The target was the lactose/cellobiose-specific IIB subunit of a PTS system from Thomasclavelia ramosa.

Target sequence: MKRIYIFCAQGVSTSILVNCMKRYISQEGYNYEVYAYPILKINELGKYADYIFIAPQIKHDLYRVKELLPEKPIEVIDPFVYGQMNGQELVVQIVEKLGK

Starting minibinder sequence: SSEDEAEERTPEGLERFQTQMIALASQRNQAMSYLRRKRAGEELSEYDREYAKNLKEQIEAYIIAYERRADTPQKREILRAAREILRILEEILR

Computed backbone of the complex, before any changes:
């Protein structure tokens, strides 16, 4: 089971993306869990993630997060993927990096 | 084209449209929250100004991608909503 965390400033639009991702993960049978958290929780929760995504609106937090968690894979979500709520595309990108 | 309009009327096409319109409404509310603060006399922090800039970049990328699609009723509604958000962000950042 791989834990994929998405950090954002606010949860409403990010939770829509997460729900789209969960639907595709369930459909395909991937062994992933996806959670969205406010960036305020990065210190508390980031250490438990296997992969960290940063919402594009808070990409200015990227280097601080990399410094806090230098051994974690961390990536900013493509602004186009985020804007479309294309959860399937994001899961496909994750599978290419983490394997099933 | 009529093929694109027919795809948009499938259950899947309608669900994608609803999802995107809800996300756009949420992003509009986020942008309006900043605009109301600015109109009330608040100087937005550098962090909040960077957030607005990043949201503007996201909306711009979204508009560019959608402008390339066939001209359909859903495309027009999405672009209208996205362009409204862009105007709000431009006022915040001027």
């Amino acid at each position: 089971m791989k834990r994929i965390y998405i950090f954002c400033a606010q949860g409403v639009s990010t939770s829509i993306l997460v729900n789209c991702m969960k639907r595709y993960i369930s459909q395909e049978g991937y062994n992933y869990e996806v959670y969205a958290y406010p960036i305020l929780k990065i210190n508390e929760l980031g250490k438990y993630a296997d992969y960290i995504f940063i919402a594009p609106q808070i990409k200015h937090d990227l280097y601080r997060v990399k410094e806090l968690l230098p051994e974690k894979p961390i990536e900013v979500i493509d602004p186009f993927v985020y804007g479309q709520m294309n959860g399937q595309e994001l899961v496909v990108q994750i599978v290419e990096k983490l394997g099933k | 084209s009529s093929e694109d309009e027919a795809e948009e009327r499938t259950p899947e096409g309608l669900e994608r449209f609803q999802t995107q319109m809800i996300a756009l409404a949420s992003q509009r509310n986020q942008a309006m929250s900043y605009l109301r603060r600015k109109r009330a006399g608040e100087e937005l922090s550098e962090y909040d100004r960077e957030y607005a800039k990043n949201l503007k970049e996201q909306i711009e990328a979204y508009i560019i991608a959608y402008e390339r699609r066939a001209d359909t009723p859903q495309k027009r509604e999405i672009l209208r909503a996205a362009r409204e958000i862009l105007r709000i962000l431009e006022e915040i950042l001027r």

All structures and effects described here were predicted by computation, and none was checked by experiment.

The first mutant, I22W in binder helix 2, ranked lower than the starting design, which served as the reference. I22 had rested against target I16, whereas the tryptophan mutant could not be placed reliably on the target. The indole may have been too bulky for a contact between two aliphatic side chains.

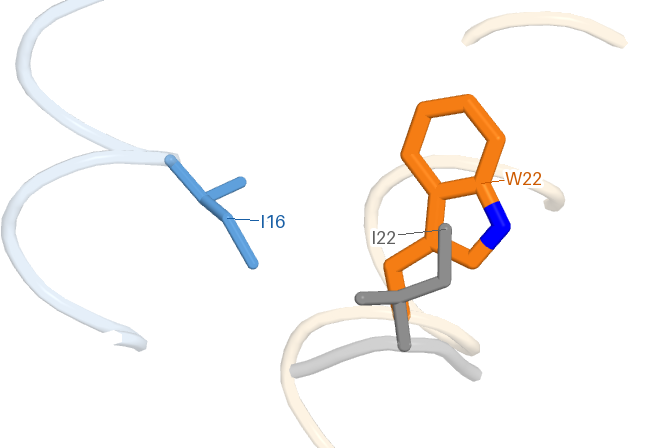
Binder substitution I22W beside target I16, with the old side chain in gray, the new one in orange and the target in blue. Each close-up shows one of several predicted models, with close polar atoms joined by dashes; some don't hold up in repeat predictions, and the text doesn't count them.

Y47L, in helix 3, was predicted to destabilize the complex severely. Y47 had lain against target H60 and D61, hydrogen bonding to D61 and, through its own backbone, to H60. Leucine offered neither a ring nor a hydroxyl, but the mutant's binding geometry was too uncertain to show whether either loss was responsible.

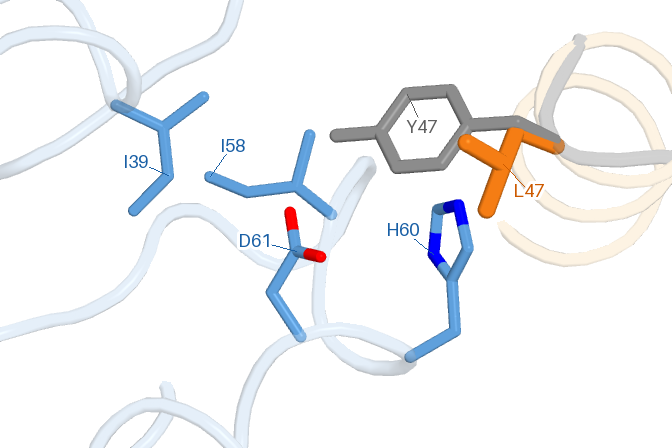
Y47L, with the mutant laid onto the reference pose, near target I39, I58, H60 and D61.

Further along helix 3, Y62H gave a far poorer predicted binder. The tyrosine had covered target G83 and Q84, and no dependable arrangement of the complex emerged with histidine. Glycine leaves the backbone of a helix exposed, and a polar imidazole may have been a poor cover for that surface.

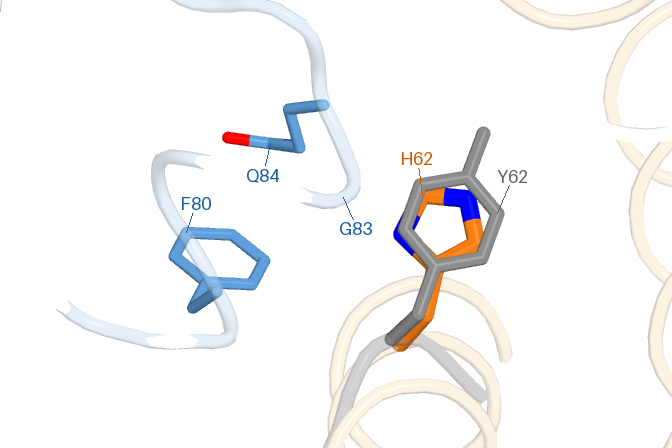
Y62H with target F80, G83 and Q84.

The helix 2 substitution Q30T left the ranking essentially unchanged. Q30 had only grazed target Q10 and S13, while threonine formed a hydrogen bond to Q10. Such a bond may gain little over the bonds to water that it replaces. The substitution was not kept.

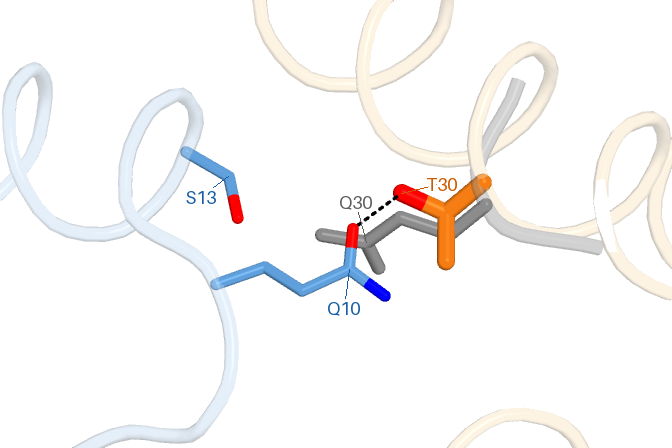
Q30T with target Q10 and S13.

The predicted effect of Y51L, in helix 3, was negative. Y51 had fitted against target A9, Q57 and I58, and the leucine mutant had no well-defined position on the target. A shorter, branched side chain probably could not span these loop residues as the flat ring had.

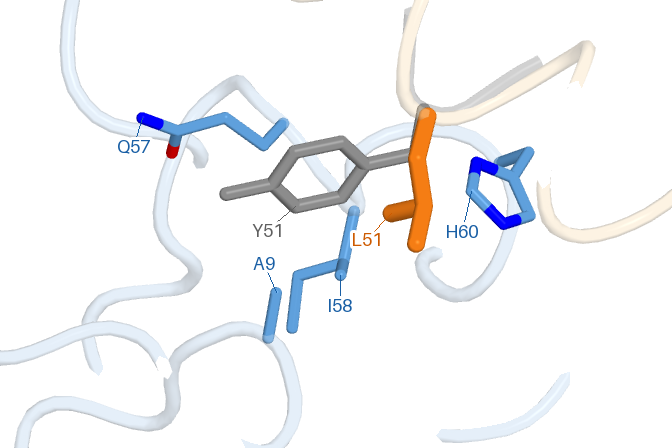
Y51L among target A9, Q57, I58 and H60.

Y51W, at the same position, ranked far lower than the reference. Its modelled complex was also unreliable, so it was unclear what became of the contacts with target A9, Q57 and I58. Together with the leucine result, this suggested that the site favored tyrosine's particular size and shape, and that being hydrophobic or aromatic was not enough.

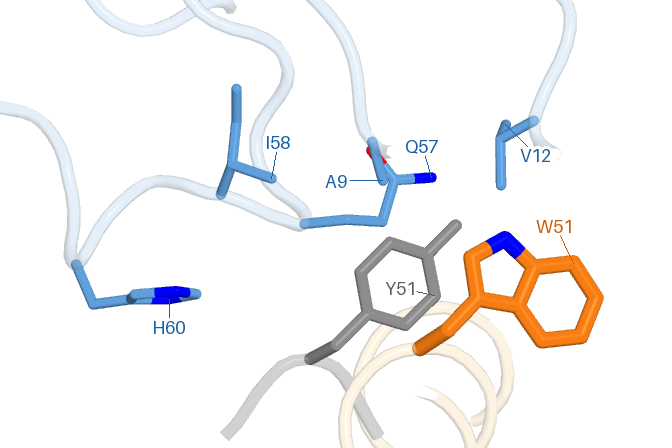
Y51W among target A9, V12, Q57, I58 and H60.

Q58I, in helix 3, was predicted to stabilize the complex greatly. Binder Q58 had hydrogen bonded to target Q57 and contacted P79, Y82 and G83. Isoleucine gave up the hydrogen bond and the G83 contact and nestled among target P56, Q57, P79 and Y82. Two prolines and a tyrosine make a largely nonpolar surface, which probably suited a hydrocarbon better than an amide. Elsewhere, binder S26 came into contact with target V12. This mutant became the reference.

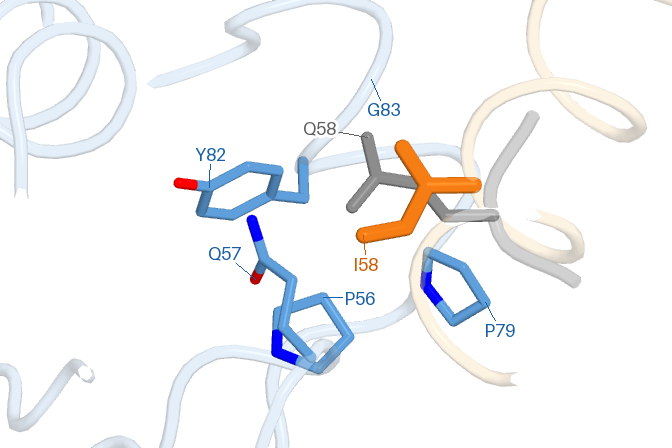
Q58I among target P56, Q57, P79, Y82 and G83.

On that background, L55E in helix 3 was predicted to impair binding. L55 had leaned on target Q57, and glutamate kept this contact and added a hydrogen bond to it. However, binder I58 lost its contact with target Y82. The new bond apparently did not repay the looser packing nearby, or the likely cost of partly burying a charge.

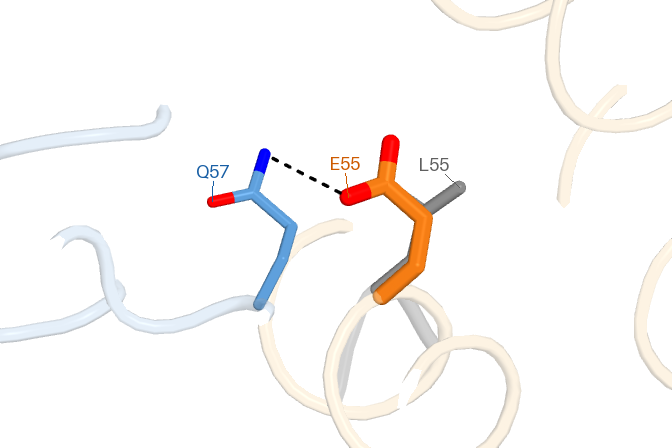
L55E beside target Q57.

The neighboring substitution N54D had a strongly negative predicted effect. N54 had sat against target Q57 and K59, with hydrogen bonds to the backbone of Q57 and to H60. The aspartate mutant could not be positioned with any certainty. Aspartate has nearly the shape of asparagine but lacks its NH2 donor, so the likeliest explanation was that this target loop needed a hydrogen bond donated to it. The positive charge of target K59 nearby evidently did not compensate.

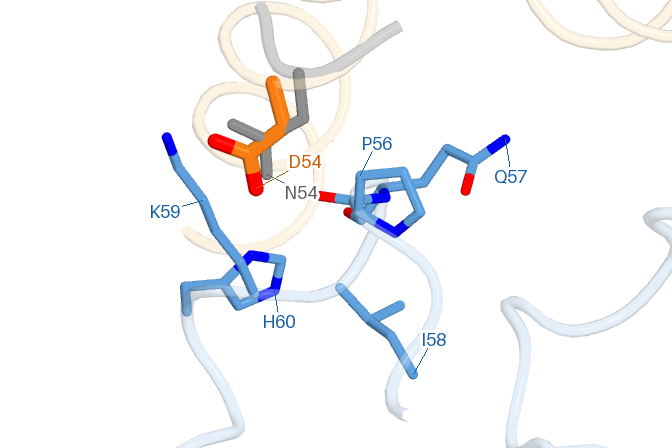
N54D with target P56, Q57, I58, K59 and H60.

L55V was a much poorer predicted binder than the reference. Valine still touched target Q57, but binder Q20 lost its hydrogen bond to the backbone of target Q84, and binder I58 and A61 parted from target Y82 and F80, respectively. Valine is shorter than leucine and less suited to a helix, and it may have changed how helix 3 was seated. Both substitutions at position 55 cost the Y82 contact, suggesting that leucine supported the packing around it.

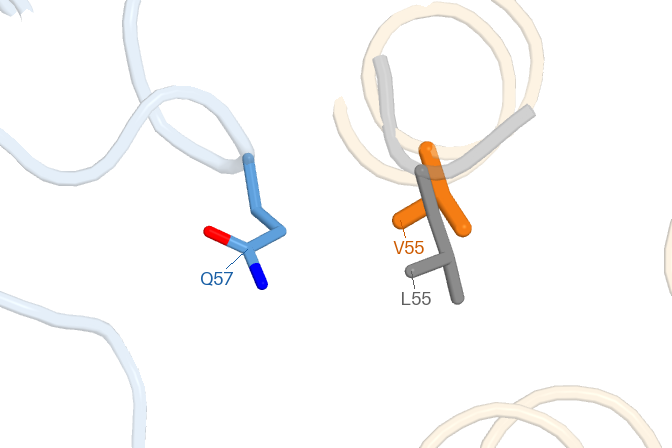
L55V beside target Q57.

S26D, in helix 2, was predicted to improve binding. Serine had simply touched target V12. Aspartate lay against target G11 and V12 and formed hydrogen bonds to the backbone of V12 and S13, as well as to the S13 side chain. Backbone NH groups are left unpaired where a loop enters a helix, which probably made this a good site for a carboxylate. Binder Y34 also gained a hydrogen bond to target Q10, and binder Y51 came to rest on the same residue. S26D joined Q58I in the reference.

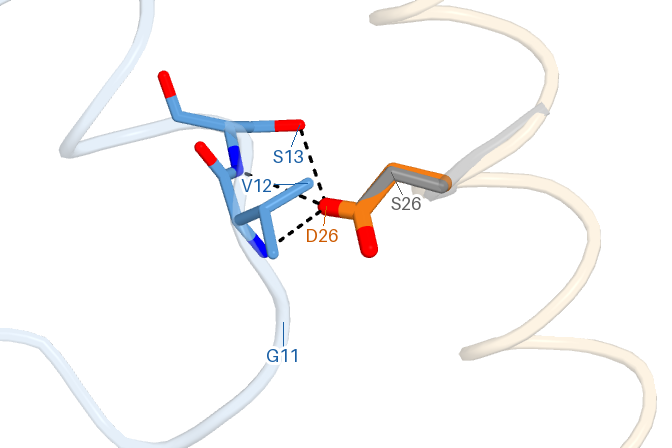
S26D with target G11, V12 and S13.

D26Y ranked far below this new reference. Tyrosine contacted target S13 and I16 but made none of the aspartate's hydrogen bonds. Binder Q30, Y34 and Y51 all lost their contacts with target Q10 as well. The large ring seemed unable to stand in for a compact acceptor at the start of the target helix.

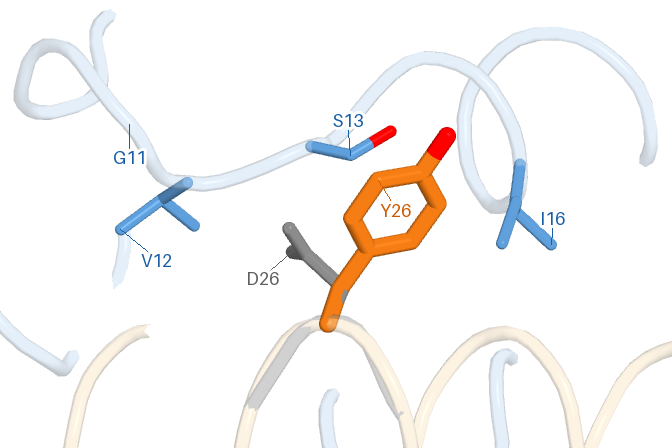
D26Y with target G11, V12, S13 and I16.

The predicted effect of T19I, in helix 2, was neutral. In the reference, T19 only brushed target I16. Isoleucine reached target C20 and M85, and binder E15 formed a salt bridge with target R23. The contacts did not explain why these additions brought no benefit, and T19 was retained.

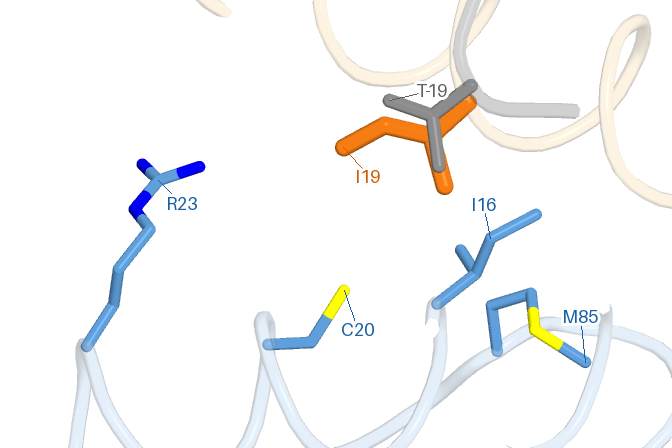
T19I among target I16, C20, R23 and M85.

D26H was predicted to destabilize the complex substantially. Histidine kept only a contact with target V12, without the hydrogen bonds to V12 and S13. Binder I22 also separated from target I16, and binder Q30 and Y34 from target Q10. As with tyrosine, the result pointed to a site that favored a small anion and accommodated rings poorly.

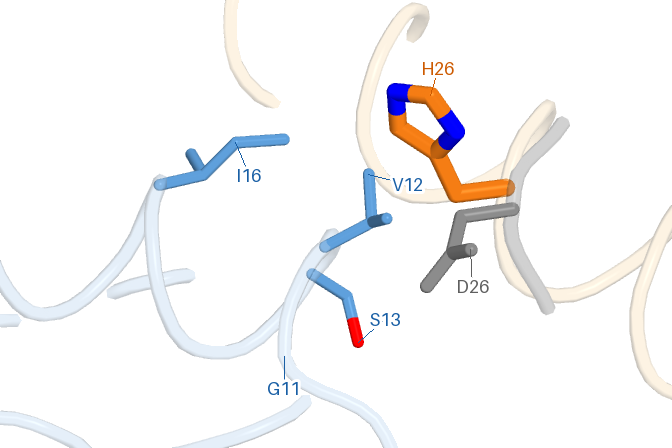
D26H with target G11, V12, S13 and I16.

Y34E, in helix 2, produced a poorer predicted binder. Y34 had hydrogen bonded to target Q10, whereas glutamate made no consistent contact with the target, and binder Y51 lost touch with Q10 too. The reach of the tyrosine may have helped hold that glutamine where both binder helices could meet it.

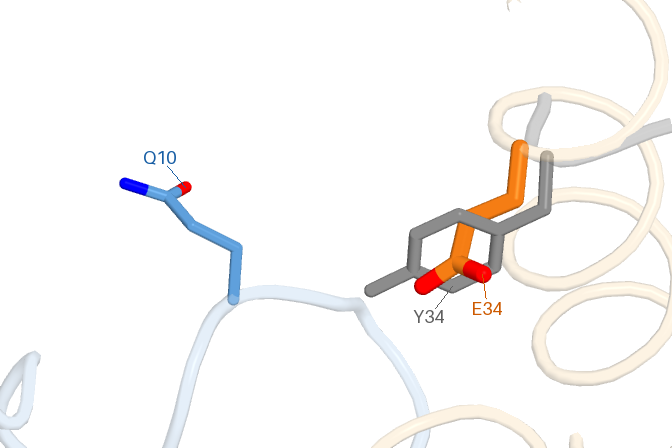
Y34E near target Q10.

Y62V ranked higher than the reference. Tyrosine had contacted target G83 and Q84, and valine touched only G83. Around it, binder A65 settled against target Q84, binder Q20 moved its hydrogen bond from the backbone of target Q84 to that of G83, and binder E15 gained a salt bridge with target R23. A compact nonpolar side chain may have let the binder sit more snugly here, which the polar ring of histidine, tried on the starting design, would not have offered. Y62V was carried forward.

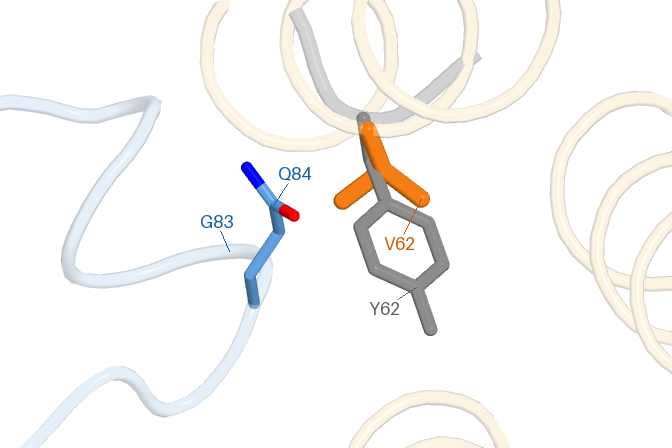
Y62V with target G83 and Q84.

Y47S made no appreciable difference to predicted binding and was not adopted. Serine gave up the tyrosine's hydrogen bonds and packing with target H60 and D61, keeping only a faint contact with H60. Those interactions therefore looked dispensable, at least in this reference, and their loss alone could not readily explain the large penalty for Y47L. The position may have preferred a polar side chain, or the substitutions accumulated since then may have made it less important.

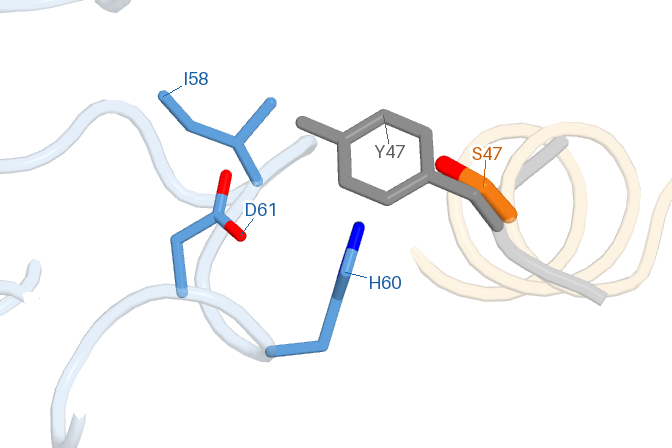
Y47S near target I58, H60 and D61.

The best design overall carried S26D, Q58I and Y62V. It ranked far higher than the starting design, and its interface was modelled with confidence.

Final minibinder sequence: SSEDEAEERTPEGLERFQTQMIALADQRNQAMSYLRRKRAGEELSEYDREYAKNLKEIIEAVIIAYERRADTPQKREILRAAREILRILEEILR

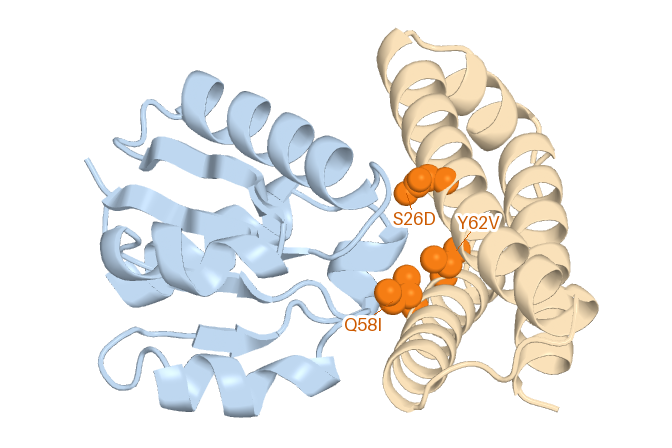
The whole final complex, with the target in pale blue, the binder in pale orange and the side chains changed by S26D, Q58I and Y62V as orange spheres.

The predictions favored a binder that met this target with helices 2 and 3, matching nonpolar surfaces with compact hydrocarbons and exposed loop backbone with precise hydrogen bonds. On helix 3, they favored isoleucine at position 58 against target P56, Q57 and Y82, and valine at 62 over target G83. They also favored keeping tyrosine at 51 against target Q10, Q57 and I58, asparagine at 54 bonded to the Q57 backbone and H60 of the target, and leucine at 55 against target Q57. On helix 2, the preferred residues were aspartate at 26 to engage the backbone of target V12 and S13, tyrosine at 34 to reach target Q10, and isoleucine at 22 against target I16.

The predictions disfavored tryptophan at binder positions 22 and 51, rings at 26, histidine at 62, leucine at 47 and 51, valine at 55, and acidic side chains at 34, 54 and 55. They were indifferent to T19I, Q30T and Y47S. An added contact or hydrogen bond did not by itself raise the ranking, and the substitutions predicted to improve binding appeared to suit their own patch of the target while bringing other binder residues into contact as well.